Q: What is the target, and what is the starting binder?

A: The target is a DRTGG domain-containing protein from Eubacteriales, possibly just one domain of it. The binder is a nanobody, numbered sequentially along its chain. All structures and outcomes here are computed predictions, untested by experiment.

Target: MTNLELEGLGFVPAGPVPEHEVTGGFCCDLLSWAMSRCTEGKVWFTVMGNINTVAVASLADAAAVVLCQEATWMPDALERAAQQGVALFTTDLPAYEAALVLARRLGQL

Starting nanobody: QVQLVESGGGLVQVGGSLRLSCVVSGSTFSKYIIGWYRQAPGKRREMVADILSSGKPYYAGSVKGRFTISRDNAKKTSYLQMNNVKPEDTGVYYCRLLSDESYWGQGTQVTVSS

A model of the two together, with the target as the first chain:
Amino acid sequence: MTNLELEGLGFVPAGPVPEHEVTGGFCCDLLSWAMSRCTEGKVWFTVMGNINTVAVASLADAAAVVLCQEATWMPDALERAAQQGVALFTTDLPAYEAALVLARRLGQL
Amino acid sequence: QVQLVESGGGLVQVGGSLRLSCVVSGSTFSKYIIGWYRQAPGKRREMVADILSSGKPYYAGSVKGRFTISRDNAKKTSYLQMNNVKPEDTGVYYCRLLSDESYWGQGTQVTVSS
């Protein structure tokens, strides 16, 4: 599947969605851990809606970042994502529940 | 343990150029995202640019096309080349290693005069 399908799962795009293959999900709310552990094609579920989350996602070549629990993306994060080709989404779901939605779609449950 | 030292600040005329340096010690420099931030009097500290460990740069819209960030992993140093400076570029410039505990330098003053 690609990240273009994430809207059909109920994740709301926060800007342009450059197409990327999805390799799996990733949950983390610590930038230093995500920097070493998030890998290419991951959909990253987090509550950290700042520009540095986007920086780490760009470094990792993540397929998307999904901001959970009604958190909102900062304006400078949105600008960076558009510039560096990082797909950003939001959801009202907590990260665990959002990750389960993706895991079911990927057949990982 | 981790220390960052900025240098190269000073007085520069509008339209001029200035090169800032940030030397890092006490860490594995090559794995970090290195950022430059600035703070004008009475304003919040804002990102100017950063450079991924891969060497891929990002620039804030206000400086894109005028500033260039680079890194030299062998010297554990990041550079910020400031060209065509404007009065709004005046402020204290800080370098940062991106981490959950963020490591900052002490800052270097840049003053743009007409």

Q: Where is the site?

A: It is a mostly helical surface, including the target's L30 to S32, M35, I51 to L59, R80 and Q84.

Q: The first trial is S53->P/Y58->L, in CDR2. Binder S53 grazes target L59, while Y58 rests on target I51, R80 and Q84. What happens?

A: The modelled interface improves, and both replacements are kept. The pose shifts: L58 lies against target L59 and Q84, and P53 makes no lasting contact. Binder R44 gains a salt bridge to target E79, M47 moves from target I51 to R80, and K56 hydrogen-bonds to the target's L59 backbone. The smaller leucine may permit this reseating, but neither replacement is tested alone.

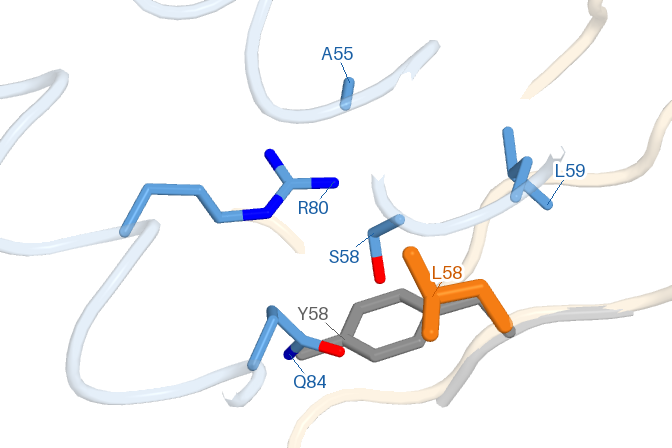
Y58->L near target L59, R80 and Q84, with the old side chain gray, the new one orange and target residues blue. Here and below, any dashes link polar atoms that lie close in one sampled model; some don't hold up in repeat predictions, and the text doesn't count them.

Q: In CDR3, L98 packs against target M35 and N52. What does L98->I do?

A: The variant is far inferior by the score to the best design so far, and has no reliable pose. Isoleucine branches closer to the backbone, which may spoil the fit or the loop's shape.

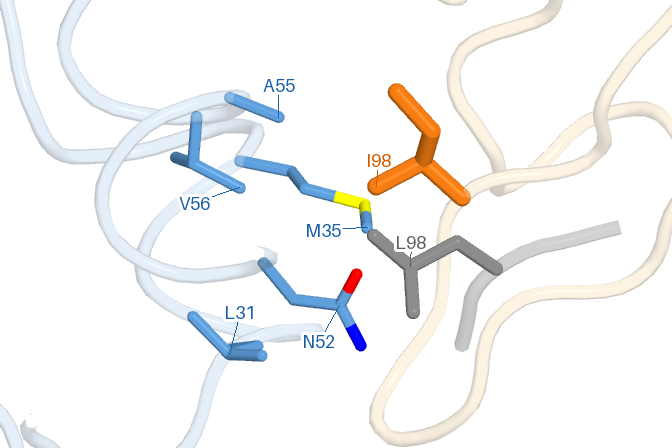
L98->I beside target M35 and N52.

Q: And P57->Y, where the CDR2 proline only brushes target L59?

A: The modelled interface deteriorates sharply, leaving the binder's placement uncertain. A bulky ring may not fit here.

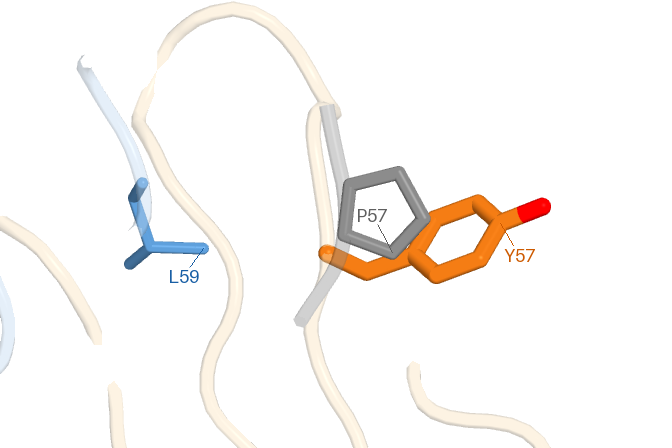
P57->Y with target L59.

Q: Binder D50 forms a salt bridge with target R80, and K56 bonds to the target's L59 backbone. How does D50->L/K56->V fare?

A: It is much inferior by the score, with no dependable pose. Neither hydrophobic side chain can make those polar bonds, though either loss could be responsible.

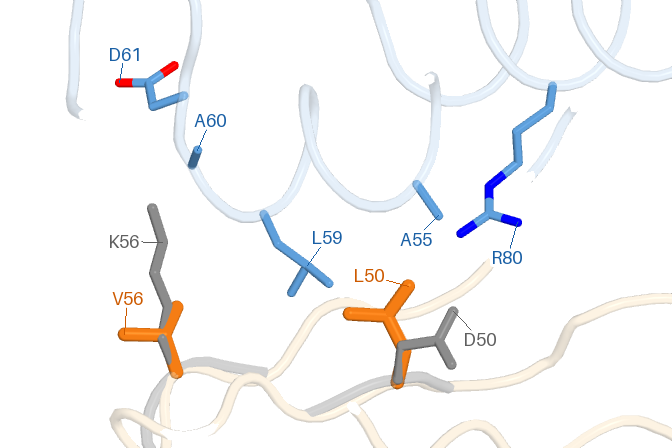
D50->L/K56->V overlaid on the earlier pose, near target L59 and R80.

Q: In CDR3, D100 touches target L30 and S32, hydrogen-bonding to the L31 and S32 backbone and the S32 side chain. What about D100->N?

A: By the score, it is inferior. Asparagine keeps the hydrogen bonds but packs less against target S32. A charged carboxylate probably accepts those bonds better than a neutral amide.

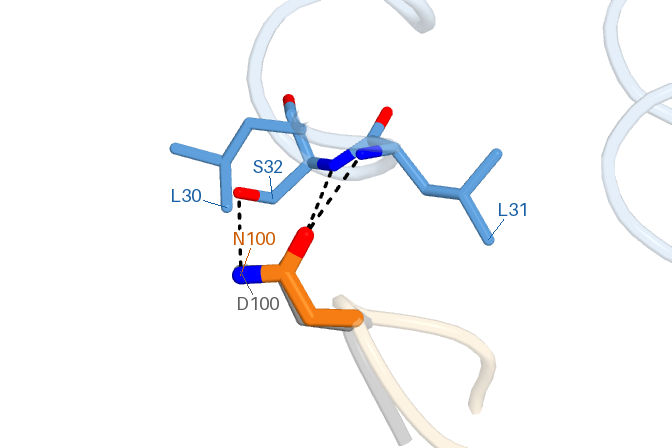
D100->N beside target L30, L31 and S32.

Q: D50->N/L98->I alters the binder's contacts with target R80, M35 and N52. What follows?

A: A large deterioration of the modelled interface, and no trustworthy pose. Asparagine cannot form the salt bridge, but L98->I is already damaging alone, so the cost of D50->N is unknown.

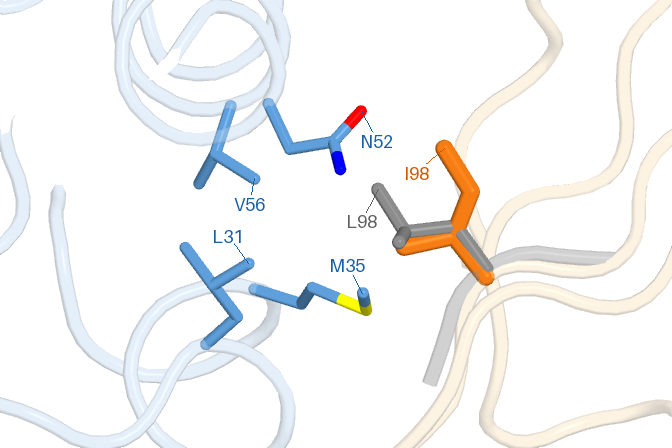
L98->I overlaid on the earlier pose, near target M35 and N52.

Q: Binder K31, in CDR1, lightly touches target M35, and binder Y59, in CDR2, grazes target Q84. What comes of K31->N/Y59->F?

A: The pair is far inferior by the score. Both new residues still make only faint contact, and binder R44 loses its salt bridge to target E79. The local contacts do not explain so large a drop.

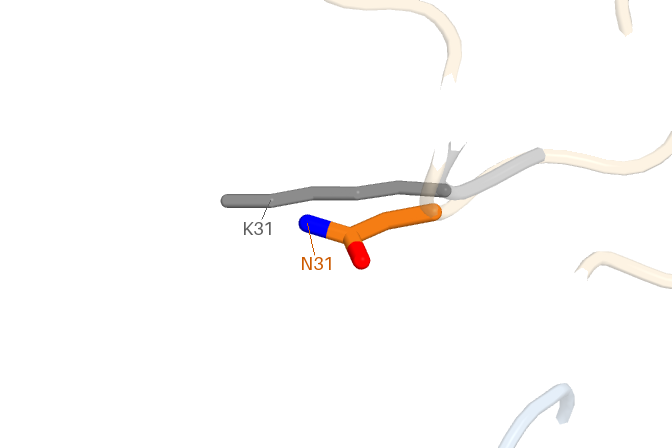
K31->N, with no target residue close enough to draw.

Q: Binder L58 lies against target L59 and Q84. What does L58->K bring?

A: The modelled interface improves greatly, making this the best design so far. K58 packs along target S58 and L59 and forms a salt bridge with D61. Binder K56 now pairs with D61 too, while binder Y37 and S102 gain hydrogen bonds to target R80 and N52, respectively. Lysine seems to suit this spot because its hydrocarbon stem packs while its charged tip reaches the acid.

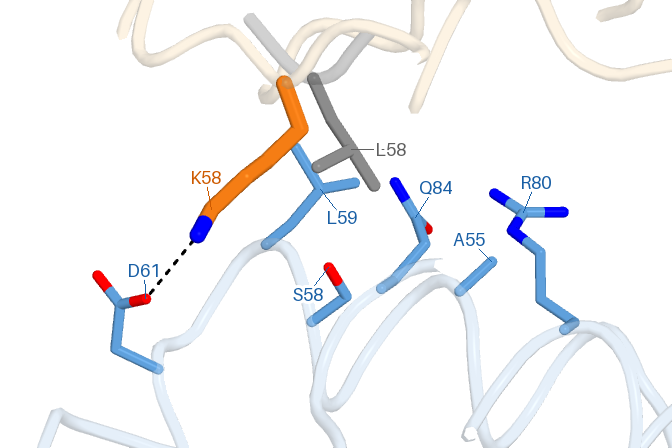
L58->K among target S58, L59 and D61.

Q: K56->L/K58->F replaces both lysines that pair with target D61 and contact L59. What is the result?

A: It is inferior by a wide margin in the score. The pose shifts, with F58 on target I51, R80 and Q84 and L56 hardly touching. The salt bridges to target D61 and E79 vanish, as does binder Y37's bond to R80. The lysines probably help anchor the earlier orientation.

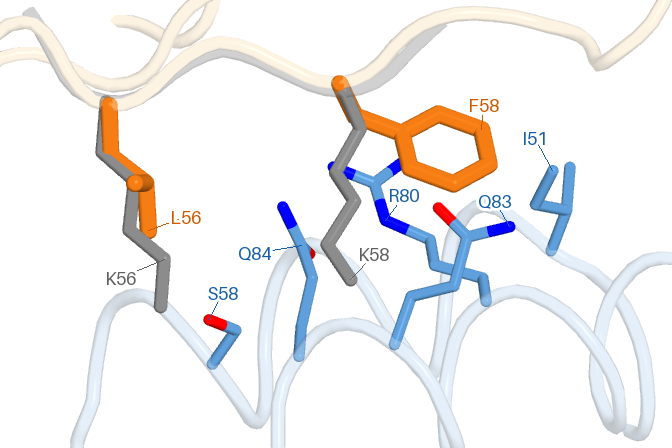
K56->L/K58->F near target I51, S58, R80 and Q84.

Q: What about P57->A/K58->Y? Binder P57 brushes target L59, and K58 contacts target S58, L59 and D61.

A: Here the modelled interface deteriorates badly. The binder moves, A57 skims target Q84, and Y58 settles on target I51 and R80, much as in the starting design. The R44 and Y37 bonds to the target are lost. An aromatic residue at binder position 58 seems to favor this other arrangement, though it is not isolated here.

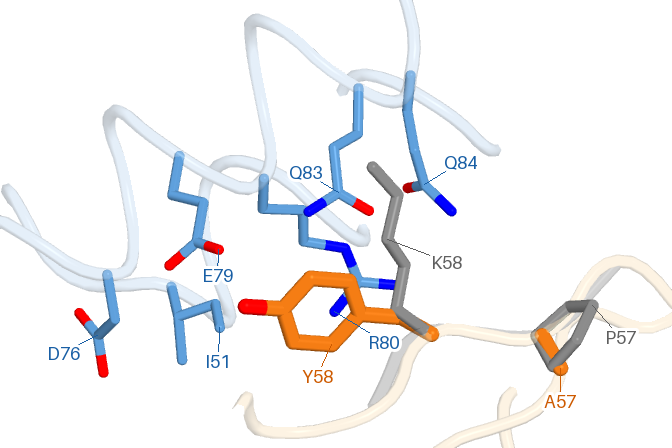
P57->A/K58->Y near target I51, R80 and Q84.

Q: In T28->D/P57->A, the CDR1 threonine has no stable target contact, and the proline grazes target L59. How does it compare?

A: It is superior by the score, and both replacements carry forward. D28 makes no lasting contact, A57 still grazes target L59, and binder I33 gains packing on target V56. These contacts do not show which replacement helps. Alanine is evidently tolerated, which points to K58->Y as the previous trial's problem.

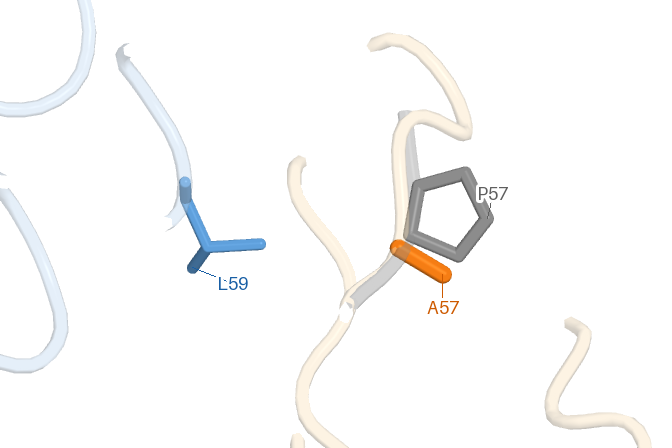
P57->A beside target L59.

Q: Binder K58 contacts target S58, L59 and D61, and L98 now packs on target N52. What does K58->R/L98->P do?

A: The modelled interface deteriorates steeply, and no pose is convincing. Arginine keeps the charge, whereas proline may distort CDR3, but their effects cannot be separated.

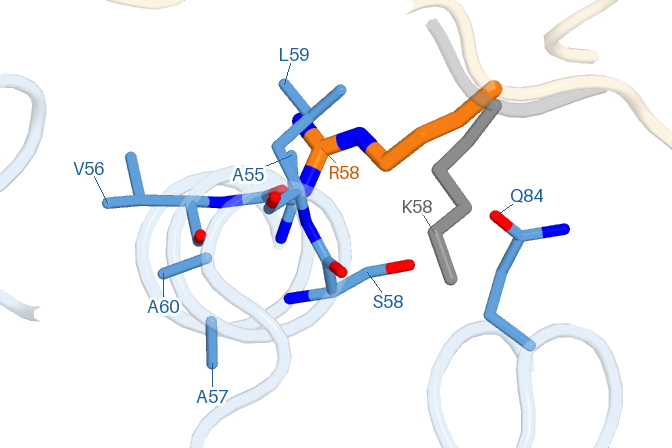
K58->R overlaid on the earlier pose, near target S58 and L59.

Q: And L52->W, at the CDR2 leucine resting on target L59?

A: By the score it is far inferior, without a reliable pose. Tryptophan is probably too large for this hydrophobic contact.

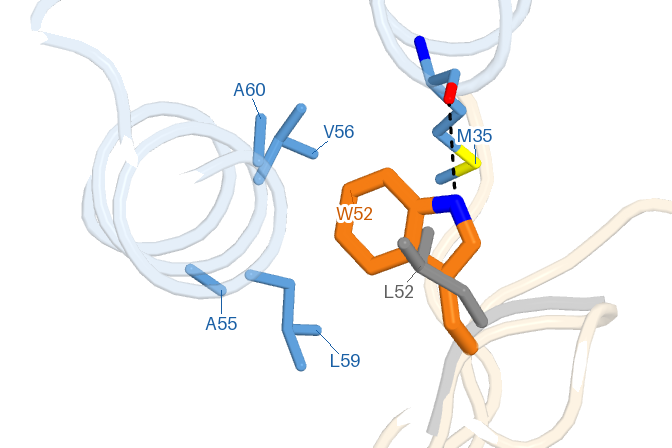
L52->W near target M35, V56 and L59.

Q: L98->G removes the binder side chain that packs on target N52. What happens?

A: The modelled interface deteriorates markedly. G98 scarcely reaches target M35 and N52. Binder S99 gains a backbone hydrogen bond to N52, but binder Y32 loses its packing on M35, and I33 and D50 theirs on target L59. Leucine's size and shape seem to support the surrounding contacts.

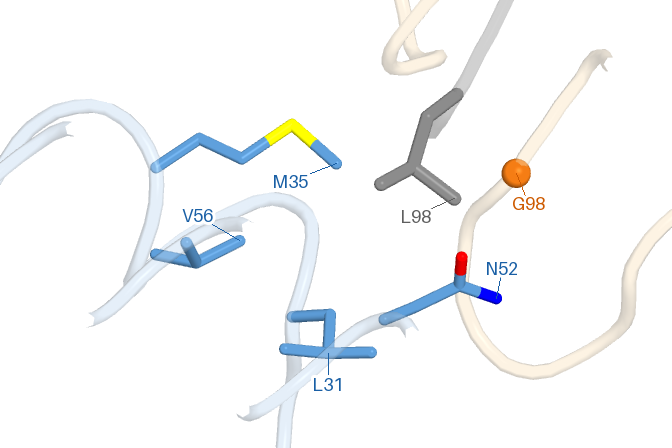
L98->G beside target M35 and N52.

Q: In CDR3, L98 packs on target N52 and S102 just touches it. How does L98->I/S102->L fare?

A: The variant is much inferior by the score, and its placement is uncertain. This matches the earlier L98->I result, so it says little about S102->L.

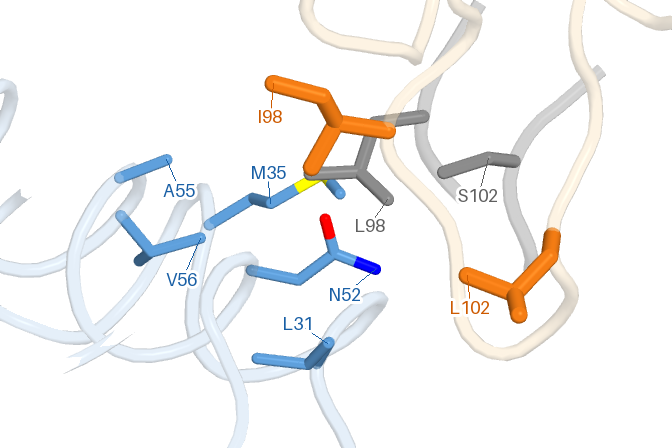
L98->I/S102->L near target M35 and N52.

Q: Binder R96 hydrogen-bonds to target N52, which S102 brushes. What comes of R96->Y/S102->Q?

A: The modelled interface deteriorates a great deal. Y96 makes no consistent contact, Q102 only skims target N52, and binder L98 gains packing on target M35 as Y32 loses it. The missing arginine hydrogen bond is a plausible cause, though the replacements come together.

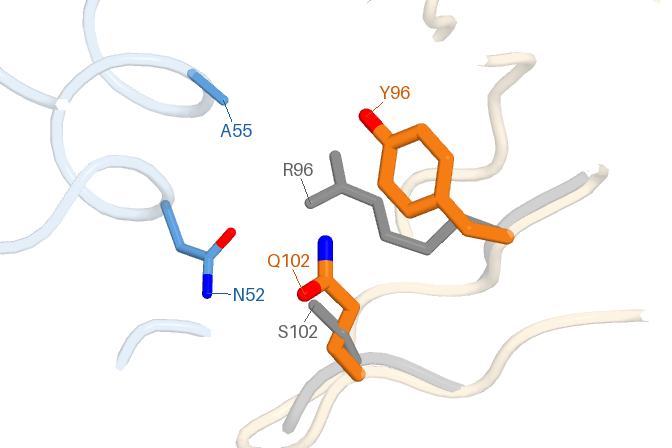
R96->Y/S102->Q near target N52 and A55.

Q: Which design is best overall?

A: The one carrying T28->D/S53->P/P57->A/Y58->K. It is far superior to the start by the score, and its interface is predicted with confidence.

Final nanobody: QVQLVESGGGLVQVGGSLRLSCVVSGSDFSKYIIGWYRQAPGKRREMVADILPSGKAKYAGSVKGRFTISRDNAKKTSYLQMNNVKPEDTGVYYCRLLSDESYWGQGTQVTVSS

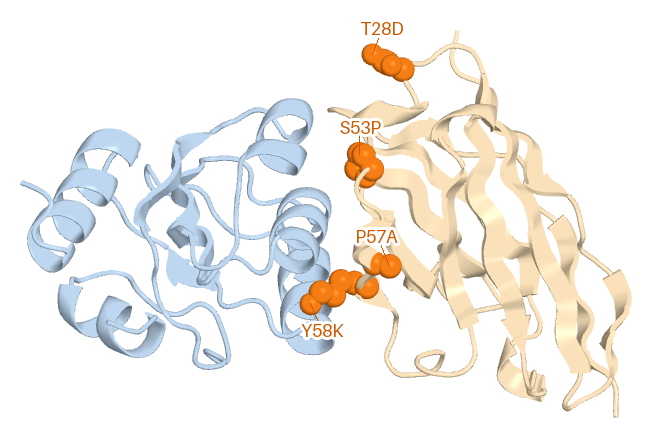
The final complex, with the target pale blue, the binder pale orange and side chains that differ from the start as orange spheres.

Q: What does this target want from a binder?

A: The predictions favor a hydrophobic center ringed by matched polar partners. Binder Y32, I33 and L52 cover the patch formed by target M35, V56 and L59. Lysines at binder positions 56 and 58 pair with target D61, and lysine at 58 is the clearest single gain. Target R80 takes an acid from binder D50, a hydrogen bond from Y37 and packing from M47, while target E79 pairs with binder R44. In CDR3, the predictions favor arginine at 96 and leucine at 98 against target N52, and aspartate at 100 against target L31 and S32.

They disfavor large rings at binder positions 52, 57 and 58, isoleucine or glycine at 98, and a neutral amide at 100. Removing the charges at 50, 56 or 96 also looks risky, although that evidence comes only from paired replacements.